# Minibinder edits against a Gemmatimonadales glycine cleavage system H protein

Target sequence: MCGSRSRRAPPPLDFGPVSVYSPPRTIFPGARVSNVPADLLYTTDHEYVMKTSDPAIVQVGITDYAQGELGDVVFVNLPTKGDKFGAHAVFGTIEAVKAVSELYSPLAGEVIEVNGALDANPAAVNTDPYGEGYLVKIRVTDAGEMGSLLSAEAYKKHIGE

Starting binder: SRLGPGESREEIAERIEEELDRFRARLKNLIDIYIREMRDIYERFRRGEFRSPEEARREMEEAHEFFRYFLRALVERFEKKLERIL

Co-folded model of the target and the binder:
Amino acid sequence: MCGSRSRRAPPPLDFGPVSVYSPPRTIFPGARVSNVPADLLYTTDHEYVMKTSDPAIVQVGITDYAQGELGDVVFVNLPTKGDKFGAHAVFGTIEAVKAVSELYSPLAGEVIEVNGALDANPAAVNTDPYGEGYLVKIRVTDAGEMGSLLSAEAYKKHIGE
Amino acid sequence: SRLGPGESREEIAERIEEELDRFRARLKNLIDIYIREMRDIYERFRRGEFRSPEEARREMEEAHEFFRYFLRALVERFEKKLERIL
Repeated sequence: MCGSRSRRAPPPLDFGPVSVYSPPRTIFPGARVSNVPADLLYTTDHEYVMKTSDPAIVQVGITDYAQGELGDVVFVNLPTKGDKFGAHAVFGTIEAVKAVSELYSPLAGEVIEVNGALDANPAAVNTDPYGEGYLVKIRVTDAGEMGSLLSAEAYKKHIGE
Repeated sequence: SRLGPGESREEIAERIEEELDRFRARLKNLIDIYIREMRDIYERFRRGEFRSPEEARREMEEAHEFFRYFLRALVERFEKKLERIL
């Protein structure tokens, strides 16, 4: 499973596919510990799953850690309401100043809501990833598959925090 | 879907106006990102945080390349959205 990809060489005359900006990997002095809410579930690809009052419906977005690694988000490319995805299927992309990343569905299901605000305000992914910056809501095919997702503690271990 | 037959000129005009507002907002966001990046490079240069002026110029060129790329992408997406309305 491929997360964001880093590159430093600028394209001289080729305006082909998206150039992936290669960010410095140096941790700045005073780097913050990312916010990992205890009541969410996570993937190794830095998506979160937030349960709703309807047990068949979950909210999906990227973690505070992932938005920090991407930098300022410029485009969010999301699916259409009604689209169906298997677990780990690519459902969209995020294009940011530091990287371009694919978005992987944490669970098999159907998209029932797309966050339309992100077209005009992709920065919400940076400023409020767990709230206004959410990506989609999906109706899950099998809610029992949530048991395969990471707890907040397992996710913190995954990102070295 | 916005492709229903019998859509009035007023309904089409409203959809175009919405896309213009979204384009303006996206363009503003892109410009703000670019200016913030350029200011960061300038401030770091003033503080002596680069080993040479060439290092600072390299980072500026990367910022220019990102700005040019995303500006082109933004215009292309806007054109496609307008084509679907008209």

All structures and outcomes here were computed, and none was measured experimentally.

## F66Y

The F66Y mutation was predicted to spare affinity for the target. On binder helix 2, F66 had rested against target Y21. In a shifted pose, tyrosine met target P10 and V97 instead, apparently an even exchange of nonpolar partners. The edit was not kept.

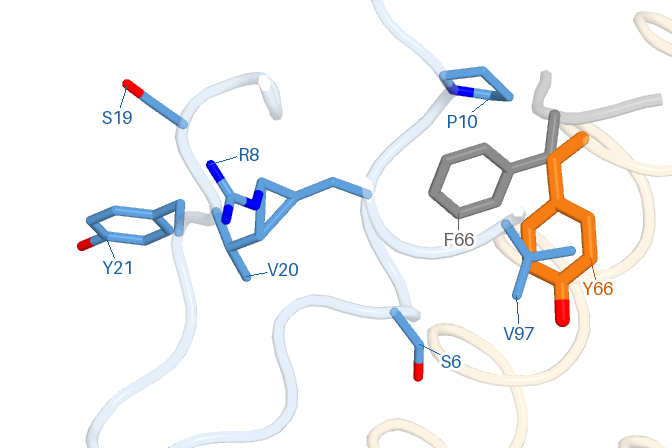
F66Y near target P10, Y21 and V97, with the old side chain gray, the new one orange and target residues blue. Each close-up shows one of several predicted models, with close polar atoms joined by dashes; the discussion ignores those that don't recur across predictions.

## R77I

R77I probably impaired binding. The helix 2 arginine had lain against target F75 and hydrogen-bonded to target N77, both strand residues. Isoleucine preserved only the packing. The binder also moved, rearranging helix 1 contacts, so the missing hydrogen bond may be only part of the explanation.

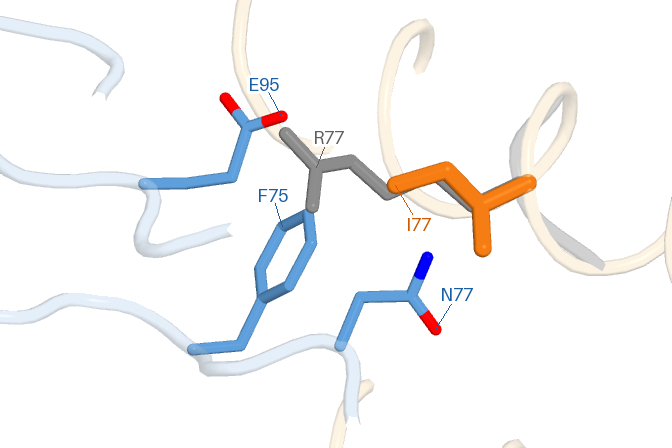
R77I near target F75, N77 and E95, with the old binder laid onto the new pose.

## L74K

The binder was changed by L74K, and a large impairment of binding was predicted. The helix 2 leucine had packed against target F75, whereas the mutant could not be placed reliably. Burying a charge beside that ring was probably costly.

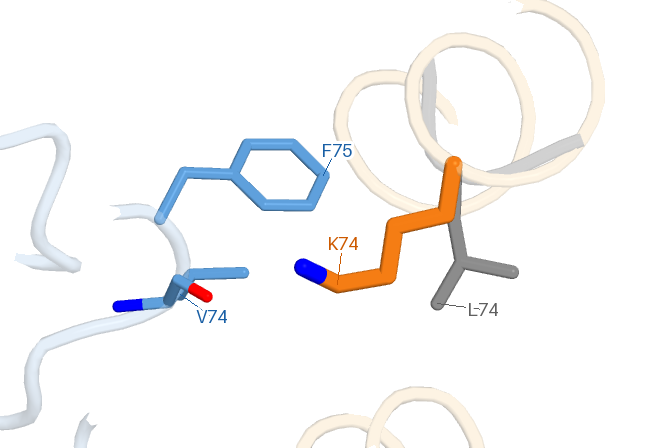
L74K near target V74 and F75, with the mutant laid onto the earlier pose.

## K81R

The binder bearing K81R was expected to engage the target about as tightly as the parent sequence did. The helix 2 lysine had only grazed target D119. Arginine retained the charge but, in a shifted pose, found no lasting partner.

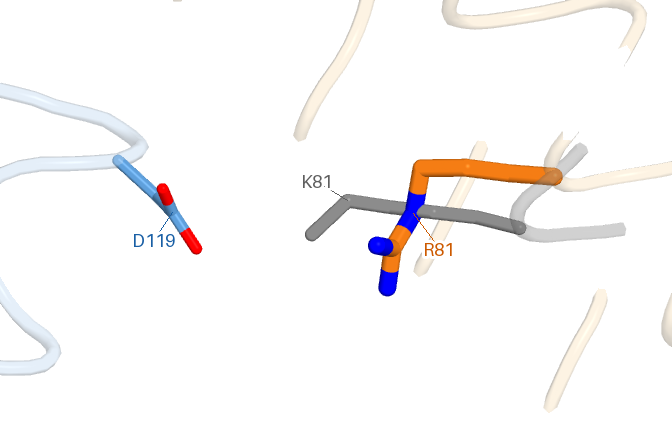
K81R near target D119.

## R72Y

Predicted binding after R72Y was about the same. Neither side chain at this helix 2 position held a contact with the target, which probably explains why trading a charge for a ring mattered little.

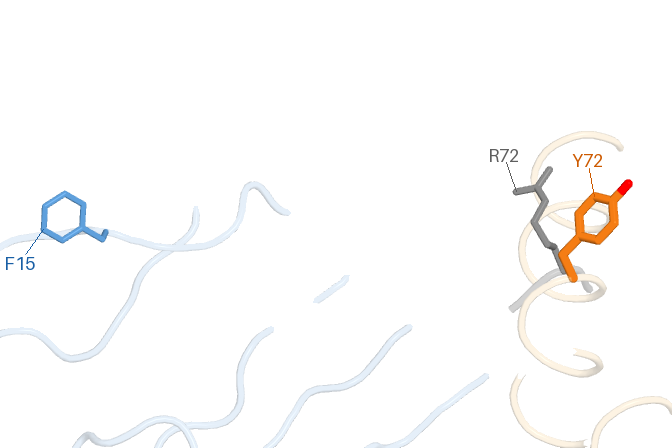
R72Y near target F15.

## F70R

The F70R variant was predicted to leave the binder far less able to bind. From helix 2, F70 had covered target strand residues V74, F75 and E95. With arginine, no dependable pose emerged. Although E95 offered an opposite charge, this largely hydrophobic patch seemed to need the nonpolar ring.

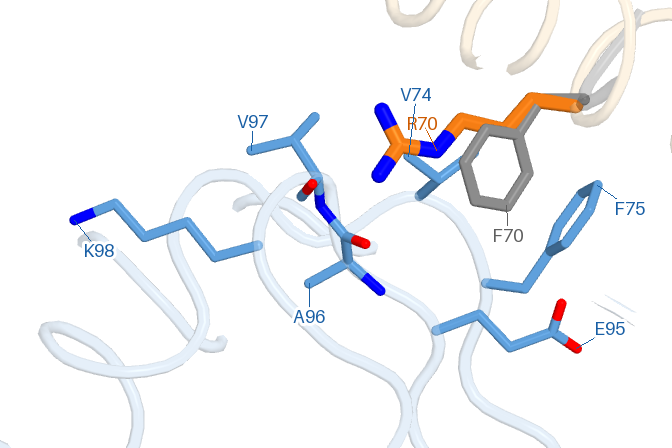
F70R near target V74, F75 and E95, with the mutant laid onto the earlier pose.

## A25D

The A25D mutation left predicted affinity roughly unchanged. On helix 1, alanine had touched target A120. Aspartate reached both A120 and D119 of that target helix, while the pose shifted and binder R26 stopped packing against D119. Bringing like charges together carried no evident net penalty.

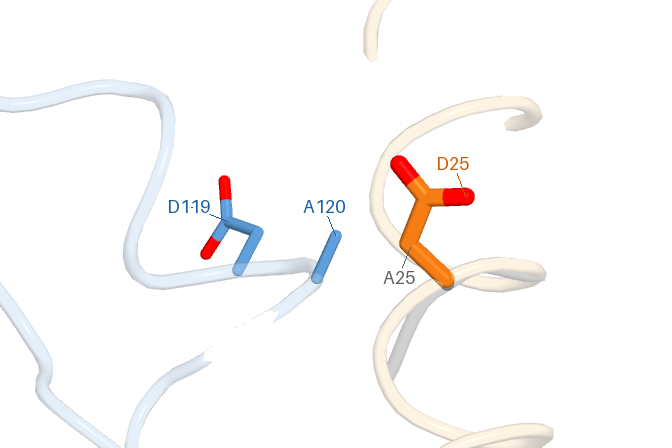
A25D near target D119 and A120, with the old binder laid onto the new pose.

## A25S

A25S probably made little difference to binding. The small, polar serine only brushed target A120, where alanine had packed. Together with the aspartate mutant, this suggested a tolerant position.

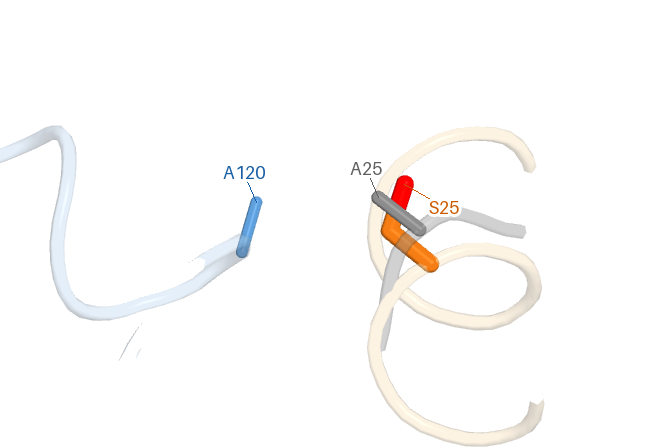
A25S near target A120.

## N29F

The binder was changed by N29F, with no net effect on predicted binding. The helix 1 asparagine had skimmed target V73, V74, P122 and A123. Phenylalanine settled against A123 and the binder moved, its R26 gaining contacts with target V74 and P122 but losing its packing on D119. These changes may have cancelled out.

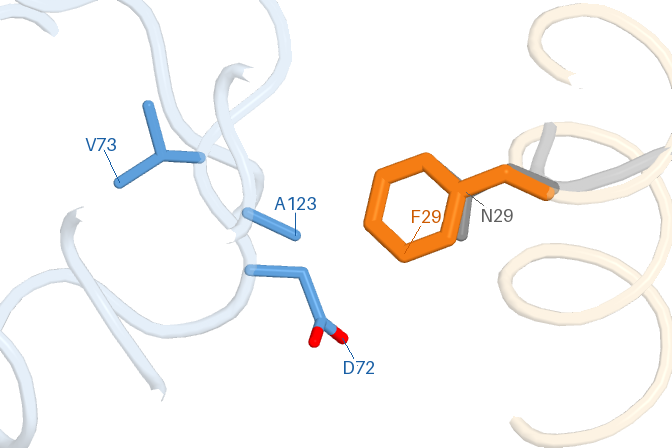
N29F near target D72, V73 and A123, with the old binder laid onto the new pose.

## E37H

The binder bearing E37H was predicted to engage the target far more tightly than the parent sequence did. The helix 1 glutamate had made no stable contact. Histidine hydrogen-bonded to target loop residue D72, and the adjusted pose also brought binder F70 against target A96. Replacing a negative charge near D72 with a hydrogen-bond donor plausibly both relieved repulsion and added attraction. This mutant became the parent sequence.

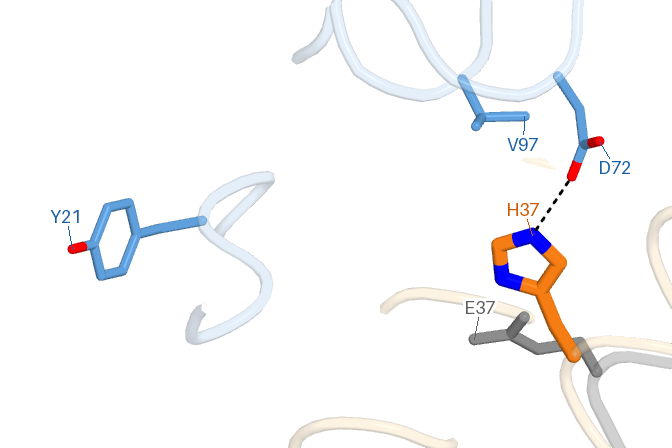
E37H near target Y21, D72 and V97.

## Y69D

Modelled binding after Y69D was about the same. The helix 2 tyrosine had leaned on target P12, which aspartate did not reach. As the pose shifted, binder F70 left target A96 and binder R77 left target F75, but binder R26 gained hydrogen bonds to target V76 and N77, perhaps compensating.

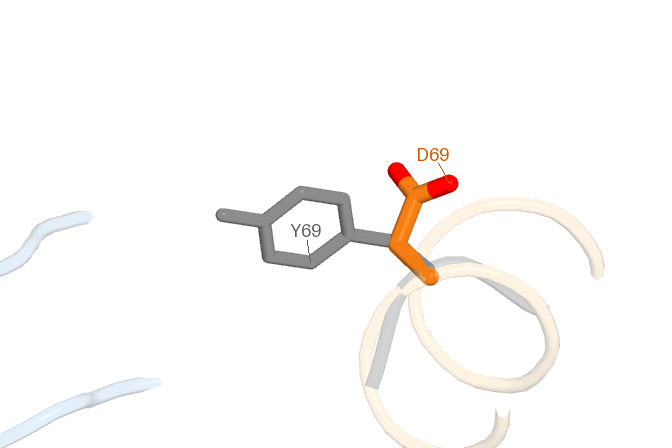
Y69D, with the old binder laid onto the new pose and no target residue close enough to draw.

## E49L

The E49L variant was expected to leave the binder about as able to bind as before. The pose shifted, but this binder loop position lay away from the target, with no persistent contact from either side chain.

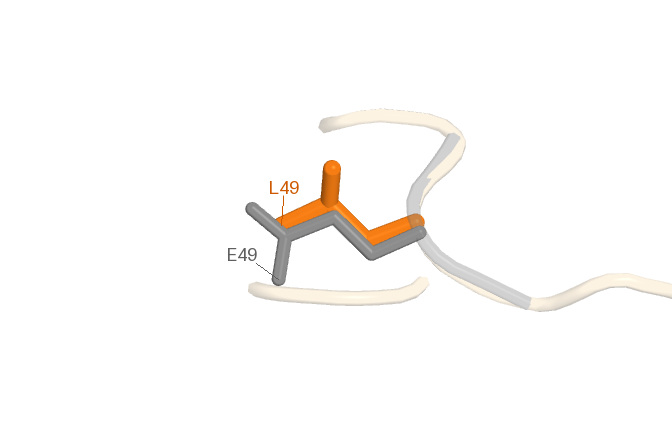
E49L, with the old binder laid onto the new pose and no target residue close enough to draw.

## R22I

The R22I mutation boosted predicted affinity for the target. The helix 1 arginine had formed a salt bridge with target D119, and isoleucine packed against that residue in a shifted pose. The contacts alone did not explain the gain, though binder R26 also paired with D119 and may have made another positive charge dispensable. R22I joined E37H in the parent sequence.

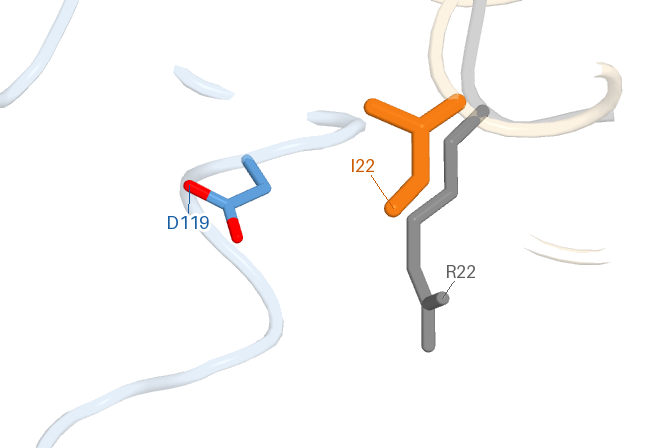
R22I near target D119.

## R26N

R26N probably made little difference to binding. The helix 1 arginine had touched target F75 and held D119 through a salt bridge and a backbone hydrogen bond. The shorter, neutral asparagine kept only the hydrogen bond. The shifted pose may have made up the difference, with binder I22 meeting target A120, binder L74 meeting target F75, and binder N29 bonding to the backbone of target V73.

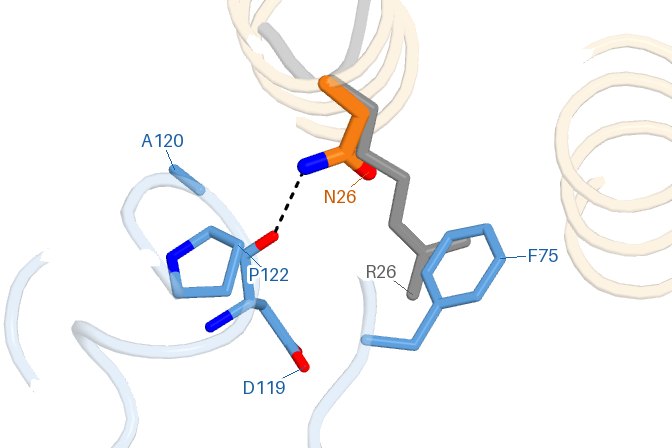
R26N near target F75, D119, A120 and P122.

## Y69F

The binder was changed by Y69F, and no net effect on binding was predicted. In this parent sequence, tyrosine made only glancing contact with target P11 and E95. Phenylalanine, lacking the hydroxyl, rested on target L13. Since aspartate had also been tolerated, the position appeared to contribute little.

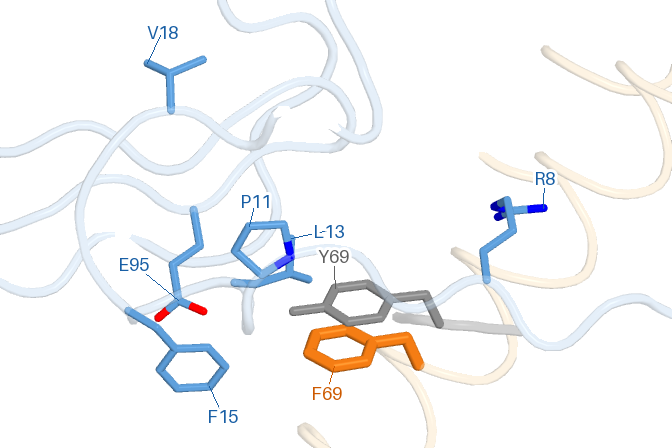
Y69F near target P11, L13 and E95.

## E62M

The binder bearing E62M was modelled to engage the target about as tightly as the parent sequence did. The helix 2 glutamate had lacked a regular partner. Nonpolar methionine reached the ring of target Y21 as the pose shifted, but this contact apparently added little.

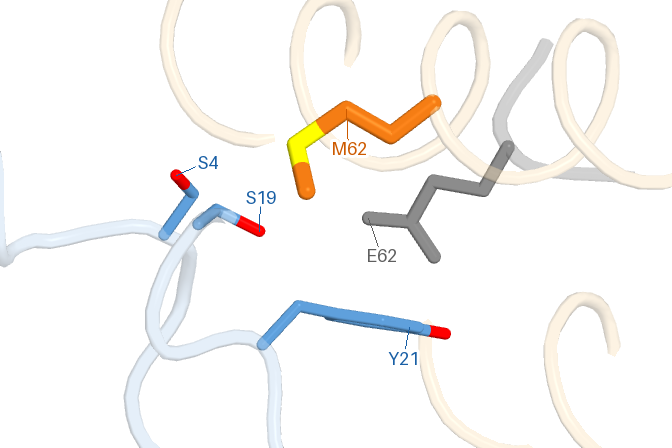
E62M near target S4, S19 and Y21.

## N29Y

Predicted binding after N29Y was weaker. Where asparagine had made only light contacts, tyrosine pressed against target V73 and A123 and hydrogen-bonded to the V73 backbone. The binder moved, however: its I22 traded target D119 for A120, its A25 left A120, and its R26 lost the D119 salt bridge. Phenylalanine had been tolerated in an earlier parent sequence, so bulk alone was an unlikely cause. The hydroxyl or the intervening edits may have made the difference.

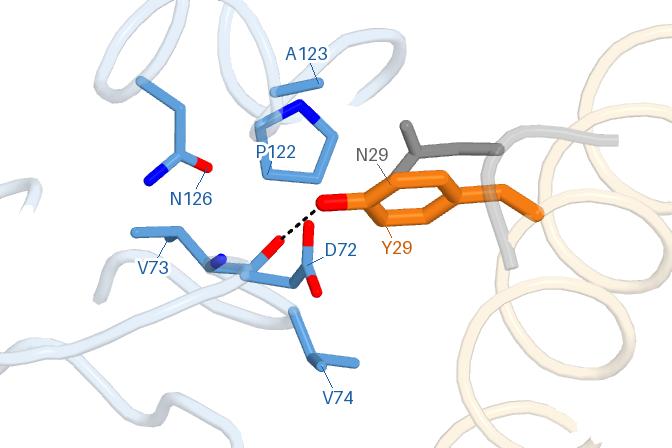
N29Y near target V73, V74, P122 and A123.

## What the target wants from a binder

The best design was E37H/R22I, with a confidently modelled interface and predicted binding far stronger than that of the starting binder.

Final binder: SRLGPGESREEIAERIEEELDIFRARLKNLIDIYIRHMRDIYERFRRGEFRSPEEARREMEEAHEFFRYFLRALVERFEKKLERIL

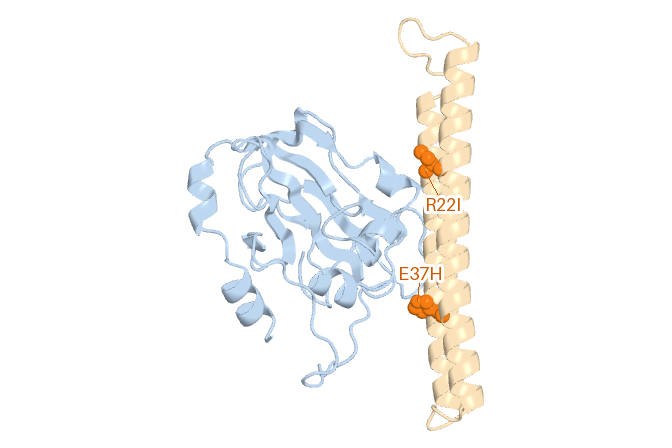
The final complex, with the target pale blue, the binder pale orange and the side chains that differ from the start as orange spheres.

On helix 2, the predictions favored hydrophobic side chains facing the target strands. Binder F70 covered target V74, F75, E95 and A96, flanked by binder F66 on target V97 and binder A73 on target F75. Leucine was preferred at binder position 74, although its direct contact with F75 varied between poses. Binder R77 combined packing on target F75 with a hydrogen bond to target N77 and a salt bridge to target E95.

On helix 1, the predictions favored hydrogen-bond donors around target D72, supplied by binder H37 and the salt-bridging R36, with I33 packed alongside. At target D119, they favored nonpolar isoleucine at binder position 22, together with a backbone hydrogen bond from position 26, which either arginine or asparagine could provide.

Binder positions 25, 49, 62, 66, 69, 72 and 81 tolerated the edits tried without predicted benefit. The predictions argued most strongly against a positive charge at binder positions 70 and 74 and glutamate at 37, and also against isoleucine at 77 and tyrosine at 29.